# Replacements in a minibinder against a von Hippel-Lindau beta domain protein

The target was the von Hippel-Lindau disease tumour suppressor beta domain-containing protein from Digenea.

Target sequence: MNGHTLRSSSDTNPVTITFSNESSWNVLLLWYDYEGRCVLYASIRSGRTCSLFSFLTHPWVAVDAISFCPMSLTVSGRTDDADAGPQERTSLCVFIPSERYLSSQQPSTISVSIKLPVLSLADLCKRRVQTMLPPDCIRQLDLPQLLINTLLRPLTVPWDRLATNRT

Starting binder sequence: MKTEKELFKEFLEEMKERFAVPSNLEIMDAGLEKVDEIVFDPEANLNADAYDDPDNPNYYYRFFRAMFDNFLRRYEKENR

The two are predicted to dock like this:
């Protein structure tokens, strides 16, 4: 049960999900289908939303459209009166709808905020270089080859940030 | 063989029967009203900004796409 294989497994408990891209990045919204395949569902520009119909068990992730870096996901509305802001401090790498997020007052609607991941300064600089320069220009920089090779690879986000989203 | 439009109509009618929540019924009825205008090309529906408007018919395909894909899998299995 610890999410070793992400896939949709149920079609009996419908939910509506609104994904709000609160980041400054354009993102790709990805859905894991019933065979565990990661399906590109939509692109969501910075500041925009995407509403969709799903079921409990269906896994969702959002990634940076440029680097494919996983974005941080935060569910709102269910724990707001805890006011504990624990939801704001606890980020999800994968959102899997479950009964814990549902409210009897607002049947079947879950709001999920897409936010920038927690990145080191080095990671942010790497992404900025990658967005400003095409690969051929990166290769021509007067830098050690090891560093050039690092700049040519996609931004790597530690998988433990993704693995913290246990269900 | 049924068309995607015919299948999407059948899908929405099934959803209305199974999940009769008033807010969902309104969205399903609107989808049925606009079904003949929907473009069933997932690549045409990737841009959420262009289709996150219920007045745009393709909103309904994108809104229900995950559920409709499951319906299509069942239909293909049953009608080989």
């Amino acid at each position: 049960m610890n999410g070793h294989t992400l896939r949709s497994s149920s079609d009996t408990n419908p939910v509506t999900i609104t994904f709000s891209n609160e980041s400054s990045w354009n993102v790709l919204l990805l859905w894991y289908d019933y065979e565990g395949r990661c399906v590109l569902y939509a692109s969501i520009r910075s500041g925009r939303t995407c509403s969709l119909f799903s079921f409990l068990t269906h896994p969702w992730v959002a990634v940076d459209a440029i680097s494919f870096c996983p974005m941080s996901l935060t569910v709102s509305g269910r724990t707001d009166d805890a006011d504990a802001g624990p939801q704001e401090r606890t980020s999800l790498c994968v959102f899997i709808p479950s009964e814990r997020y549902l409210s009897s007052q607002q049947p079947s609607t879950i709001s999920v905020s897409i936010k920038l991941p927690v990145l080191s300064l080095a990671d942010l600089c790497k992404r900025r270089v990658q967005t400003m320069l095409p690969p051929d220009c990166i290769r021509q920089l007067d830098l050690p080859q090891l560093l050039i090779n690092t700049l040519l690879r996609p931004l790597t986000v530690p998988w433990d940030r993704l693995a913290t989203n246990r269900t | 063989m049924k068309t995607e439009k015919e299948l999407f109509k059948e899908f929405l009618e099934e959803m209305k029967e199974r999940f009769a929540v008033p807010s969902n019924l309104e969205i399903m009825d609107a989808g049925l009203e606009k079904v003949d205008e929907i473009v069933f090309d997932p690549e045409a529906n990737l841009n959420a900004d262009a289709y996150d408007d219920p007045d745009n018919p393709n909103y309904y395909y994108r809104f229900f796409r995950a559920m409709f894909d499951n319906f299509l899998r069942r239909y293909e299995k049953e009608n080989r």

All structures were modelled, and the effects on binding are estimates that have not been tested by experiment.

## Round 1: N70E

N70E placed glutamate in the binder's fourth helix, where Asn70 hydrogen-bonded to target Asp11 and lay against Tyr34. Predicted binding was greatly reduced, and the variant could not be placed reliably on the target. A longer, negatively charged side chain probably disrupted the hydrogen bond and repelled Asp11.

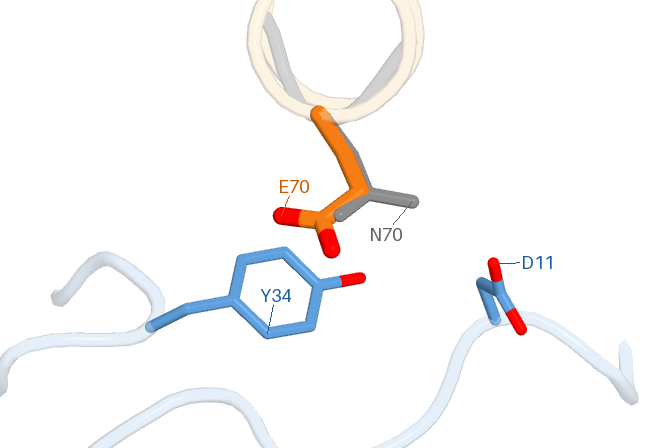
N70E overlaid on the earlier pose, with the old side chain gray, the new one orange and target Asp11 and Tyr34 blue. These views use one predicted model apiece and draw its polar contacts as dashes; the discussion ignores those that don't recur across predictions.

## Round 2: D49Y

Binder Asp49, a loop residue forming salt bridges with target Arg45 and Arg48, became tyrosine. The variant was expected to be a much weaker binder, and its position on the target was uncertain. A bulky, neutral ring presumably could not reproduce the fit of a short acid against this basic patch.

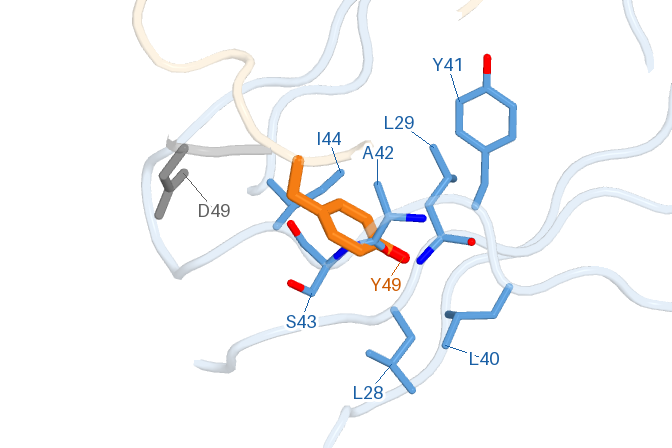
D49Y overlaid on the earlier pose, with target Leu40, Tyr41, Ala42 and Ser43.

## Round 3: Y59L

Leucine replaced Tyr59, which lay in the binder's fourth helix and only grazed target Ser51. Predicted binding fell sharply, leaving no dependable model of the complex. So slight a contact did not explain the loss, although the tyrosine may have supported the binder's own fold.

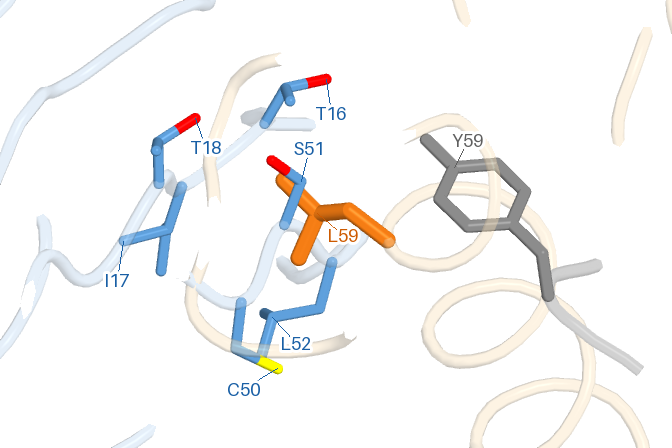
Y59L overlaid on the earlier pose, with target Thr16, Cys50 and Ser51.

## Round 4: D52Q

D52Q substituted glutamine for a binder loop aspartate that hydrogen-bonded to Thr49, on a target strand. This greatly reduced predicted binding, and no convincing bound arrangement emerged. Glutamine can also form hydrogen bonds, but its added length and lack of charge may have suited the site poorly.

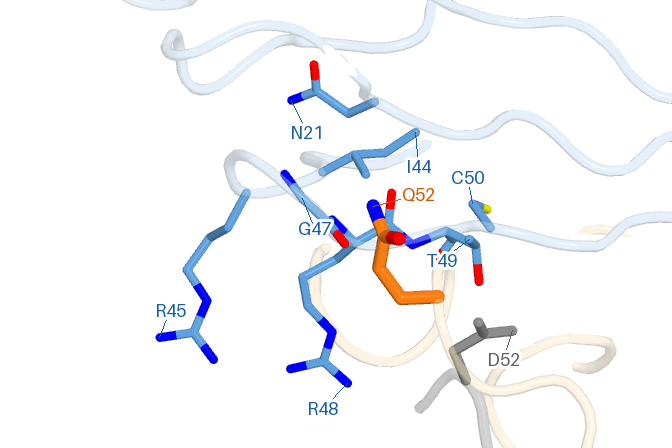
D52Q overlaid on the earlier pose, with target Arg45, Arg48 and Thr49.

## Round 5: D52I

The same binder aspartate, the partner of target Thr49, was next exchanged for isoleucine. A much weaker binder was predicted, so the starting sequence remained the best design so far. The new contacts were uncertain. Since neither an amide nor a hydrocarbon served, the site appeared to favor a compact carboxylate.

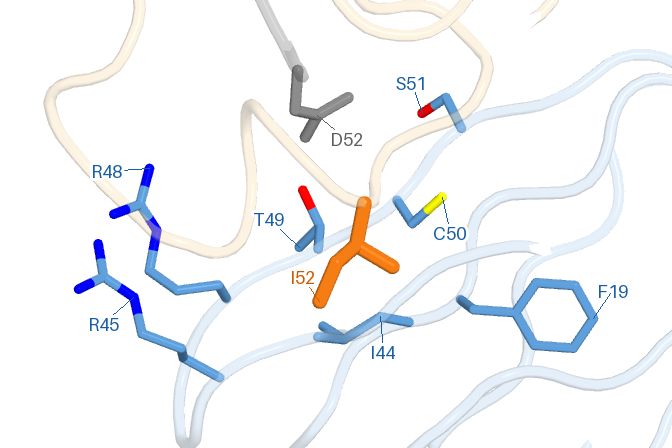
D52I overlaid on the earlier pose, with target Arg48, Thr49 and Cys50.

## Round 6: N24Y

In the binder's second helix, Asn24 rested against target Phe53 and was replaced by tyrosine. Predicted binding was improved, and N24Y was carried forward. Tyr24 reached target Pro14 as well as Phe53, while binder Arg73 gained a salt bridge with target Asp33. Tyrosine plausibly covered more of the nonpolar surface while keeping a polar group at this position.

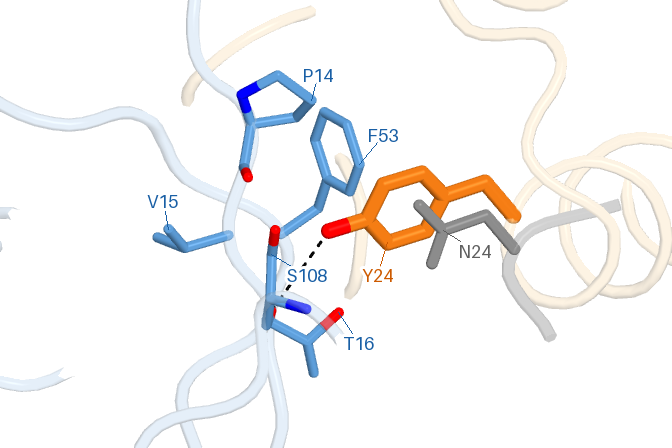
N24Y with target Pro14, Thr16 and Phe53.

## Round 7: Y24L

Y24L put leucine in place of the binder tyrosine lying against target Pro14 and Phe53. Relative to the best design so far, predicted binding was greatly reduced, with no reliable placement. Hydrophobicity alone seemed insufficient, as leucine offers neither a flat ring nor a polar tip.

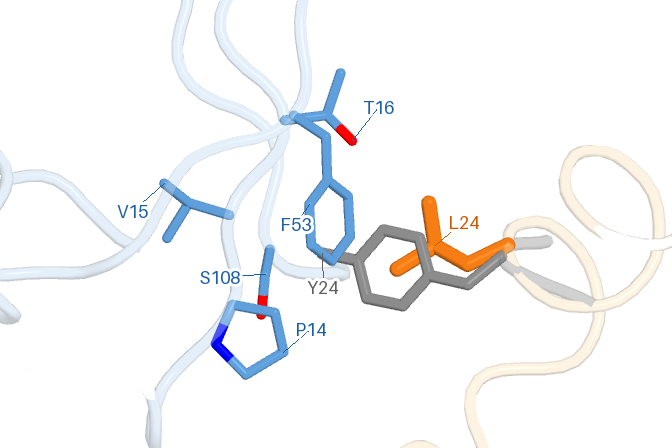
Y24L overlaid on the earlier pose, with target Pro14, Thr16 and Phe53.

## Round 8: D69M

Methionine replaced Asp69, a fourth-helix binder residue with no consistent target contact in the best design so far. Predicted binding was essentially unchanged, and aspartate was retained. Met69 did meet target Trp31 and Val39, but the added packing perhaps only offset the cost of restraining a flexible side chain.

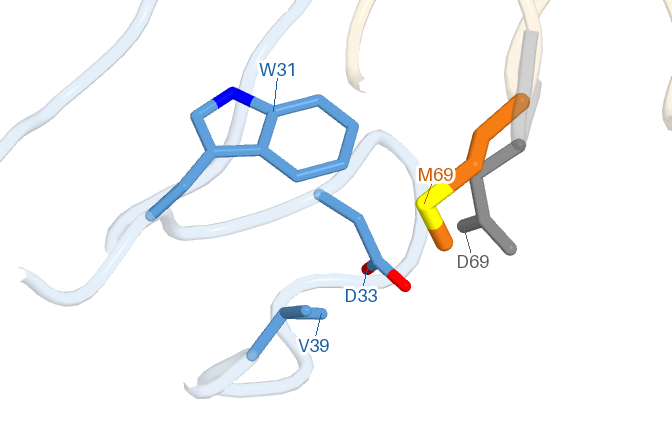
D69M with target Trp31, Asp33 and Val39.

## Round 9: D49E

D49E lengthened the binder's loop aspartate, now salt-bridged to target Arg45, by one methylene group. The result was expected to be a far weaker binder and yielded no trustworthy complex. Because the charge was preserved, the exact reach of the carboxylate probably mattered.

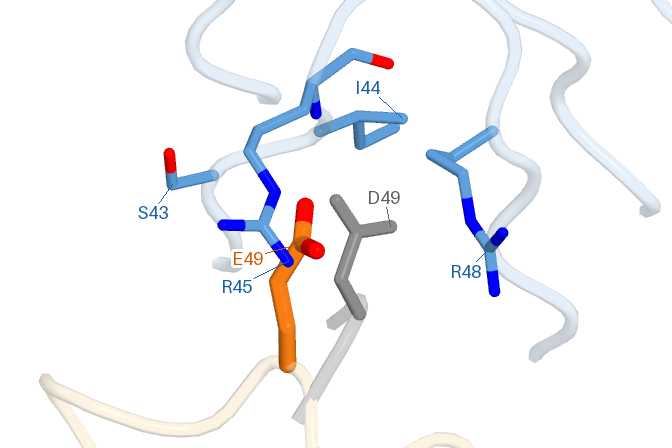
D49E overlaid on the earlier pose, with target Arg45 and Arg48.

## Round 10: R18N

Arg18, in the binder's first helix, formed a salt bridge with target Asp11 and a hydrogen bond to its backbone. Replacing it with asparagine reduced predicted binding. The binder adopted a different pose, with Asn18 against target Val39, suggesting that the long, positive side chain had helped set its orientation.

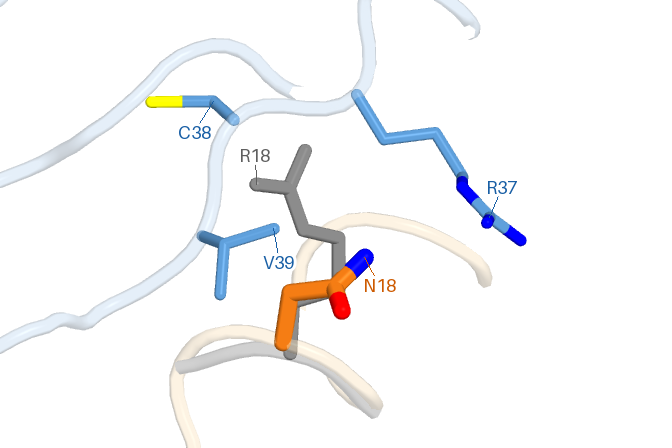
R18N with the old binder overlaid on the new pose, showing target Arg37, Cys38 and Val39.

## Round 11: F63V

Valine replaced Phe63 in the binder's fourth helix. The phenylalanine nestled among target Thr16, Ser51, Leu52 and Phe53, and its backbone hydrogen-bonded to target Tyr41 and the backbone of Phe53. Predicted binding dropped steeply, and the bound geometry became uncertain. The small, branched valine likely left this site underfilled and may have disturbed the backbone pairing.

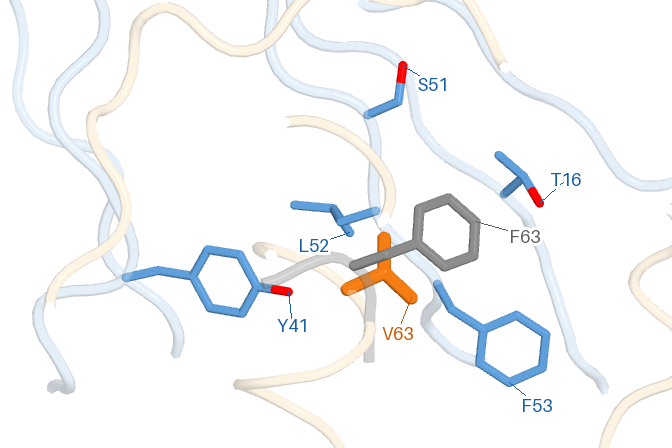
F63V overlaid on the earlier pose, with target Thr16, Tyr41, Ser51, Leu52 and Phe53.

## Round 12: D49F

D49F introduced phenylalanine where the binder's loop paired with target Arg45. Predicted binding was greatly reduced, with no well-defined complex. Together with tyrosine and glutamate, this replacement suggested that the position needed both the charge and the short length of aspartate.

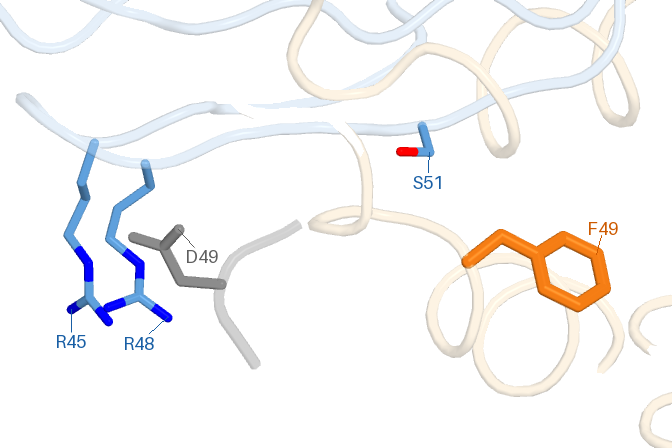
D49F overlaid on the earlier pose, with target Arg45, Arg48 and Ser51.

## Round 13: A66P

Binder Ala66, tucked against target Trp31 and Tyr41 from the fourth helix, became proline. This variant was expected to be a much weaker binder, and its contacts could not be assigned. Proline removes the backbone amide hydrogen and adds a rigid ring, either of which may have spoiled this close approach.

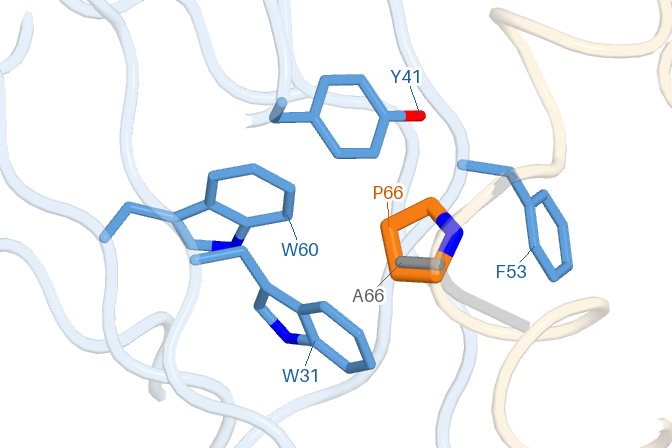
A66P overlaid on the earlier pose, with target Trp31 and Tyr41.

## Round 14: S23G

S23G removed the side chain of a serine in the binder's second helix that made no lasting target contact. Predicted binding was improved, and Gly23 joined Tyr24 in the best design so far. The glycine brushed target Pro107, binder Asp52 settled against target Thr49, and binder Phe63 lost its backbone hydrogen bond to target Tyr41. These shifts did not clearly explain the gain, though glycine may have allowed a more favorable local backbone shape.

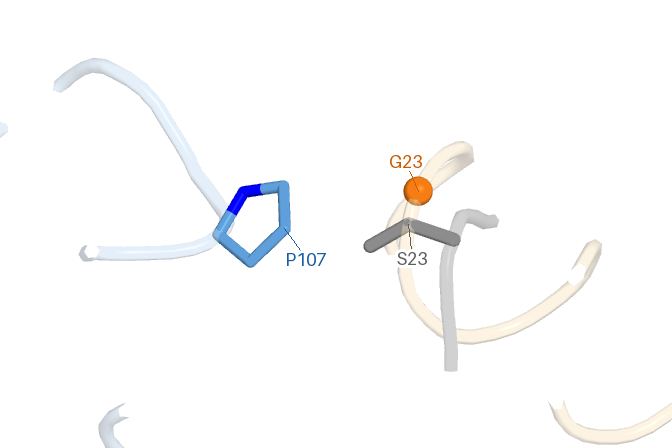
S23G with target Pro107.

## Round 15: Y24F

Y24F deleted the hydroxyl of binder Tyr24, which now touched target Pro14, Phe53 and Pro107 and hydrogen-bonded to Thr16. A large reduction in predicted binding followed, with no secure placement. The ring alone appeared inadequate. Asparagine had supported a modelled complex whereas leucine and phenylalanine had not, pointing to a need for a polar group.

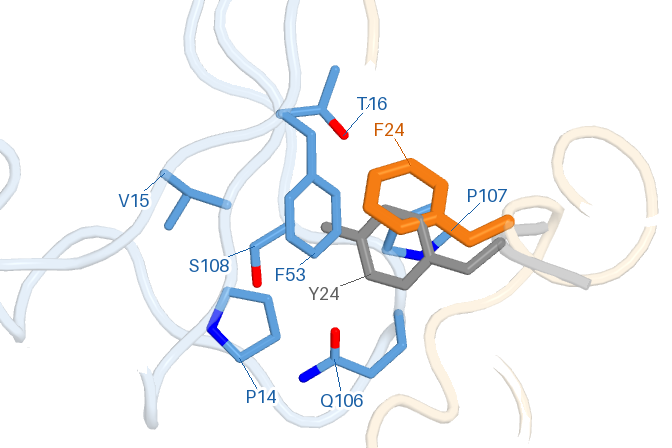
Y24F overlaid on the earlier pose, with target Pro14, Thr16, Phe53 and Pro107.

## Round 16: M15E

Glutamate replaced Met15, which leaned on target Phe53 from the binder's first helix. The variant was expected to be a far weaker binder. Glu15 made no persistent target contact, and binder Tyr24 lost its hydrogen bond to target Thr16. A carboxylate is costly to bury and was probably a poor partner for the aromatic surface.

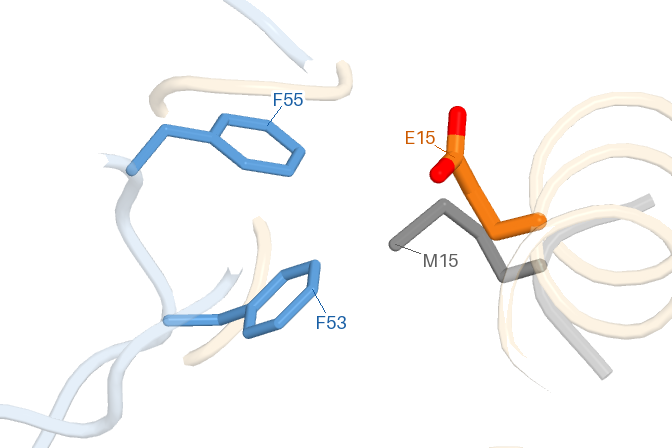
M15E with target Phe53 and Phe55.

## Round 17: M67P

Binder Met67, in the fourth helix, contacted target Phe53, Phe55 and His58 and was changed to proline. Predicted binding was improved, and M67P was kept. Pro67 still touched Phe53 and Phe55 but not His58, and binder Asp52 no longer packed against target Thr49. The contacts alone did not account for the gain. Proline may have stiffened a suitable backbone conformation while remaining nonpolar.

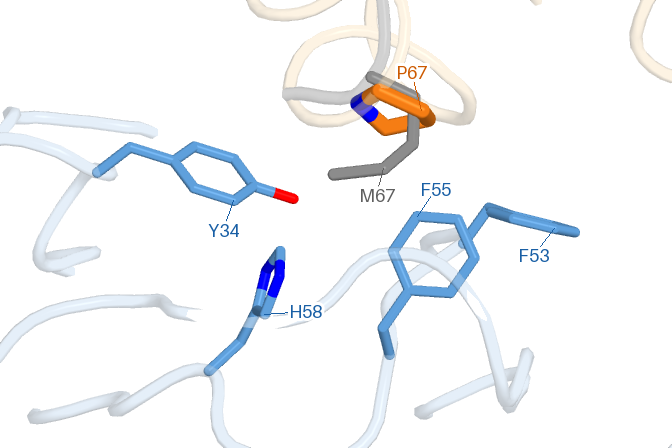
M67P with target Phe53, Phe55 and His58.

## Round 18: R73V

R73V put valine in the binder's fourth helix, where Arg73 now only skimmed target Tyr34 and Glu35. Predicted binding was greatly reduced, and no reliable complex was obtained. Such light contacts offered little explanation. Loss of positive charge near the acidic target loop, or valine's low helix propensity, may have contributed.

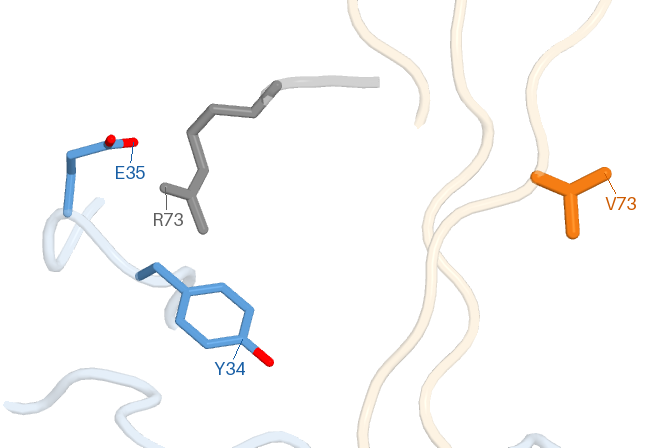
R73V overlaid on the earlier pose, with target Tyr34 and Glu35.

## The design carrying S23G, N24Y and M67P

The highest-ranked variant combined S23G, N24Y and M67P. Its interface was modelled with confidence, and it was expected to be a much stronger binder than the starting design.

Final binder sequence: MKTEKELFKEFLEEMKERFAVPGYLEIMDAGLEKVDEIVFDPEANLNADAYDDPDNPNYYYRFFRAPFDNFLRRYEKENR

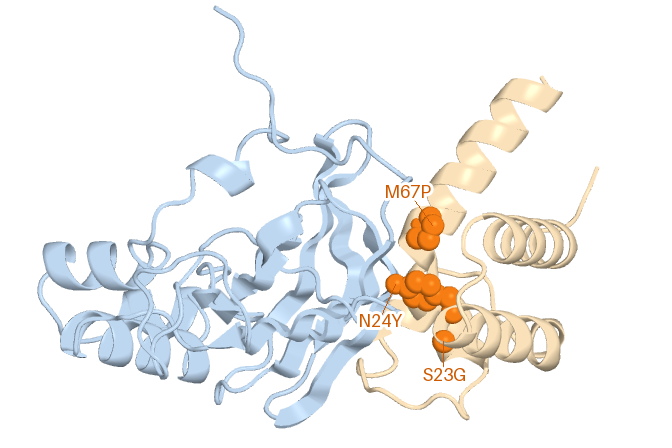
The final complex, with the target pale blue, the binder pale orange and the S23G, N24Y and M67P replacements as orange spheres.

The predictions favored nonpolar coverage of target Phe53 and its neighbors, supplied by binder Met15, Phe19, Tyr24, Phe63, Phe64 and Pro67. Among the residues tried, this meant a large aromatic at position 63, an uncharged hydrophobic side chain at 15 and a hydroxyl-bearing ring at 24, although that hydroxyl's bond to target Thr16 did not persist in the final model. Glycine was preferred at 23 and proline at 67, while alanine suited 66, in a stretch whose backbone hydrogen-bonded to target Tyr41.

Around this core, the models favored closely matched polar partners: binder Arg18 with target Asp11, binder Asp49 with target Arg45, and binder Asp52 with target Thr49. They also favored keeping binder Asn70, along with Tyr59 and Arg73 despite their slight contacts. They disfavored glutamate at binder positions 15 and 70, proline at 66, purely nonpolar side chains at 24, shorter ones at 18 and 63, and every replacement tried at 49 and 52, even one that conserved the charge.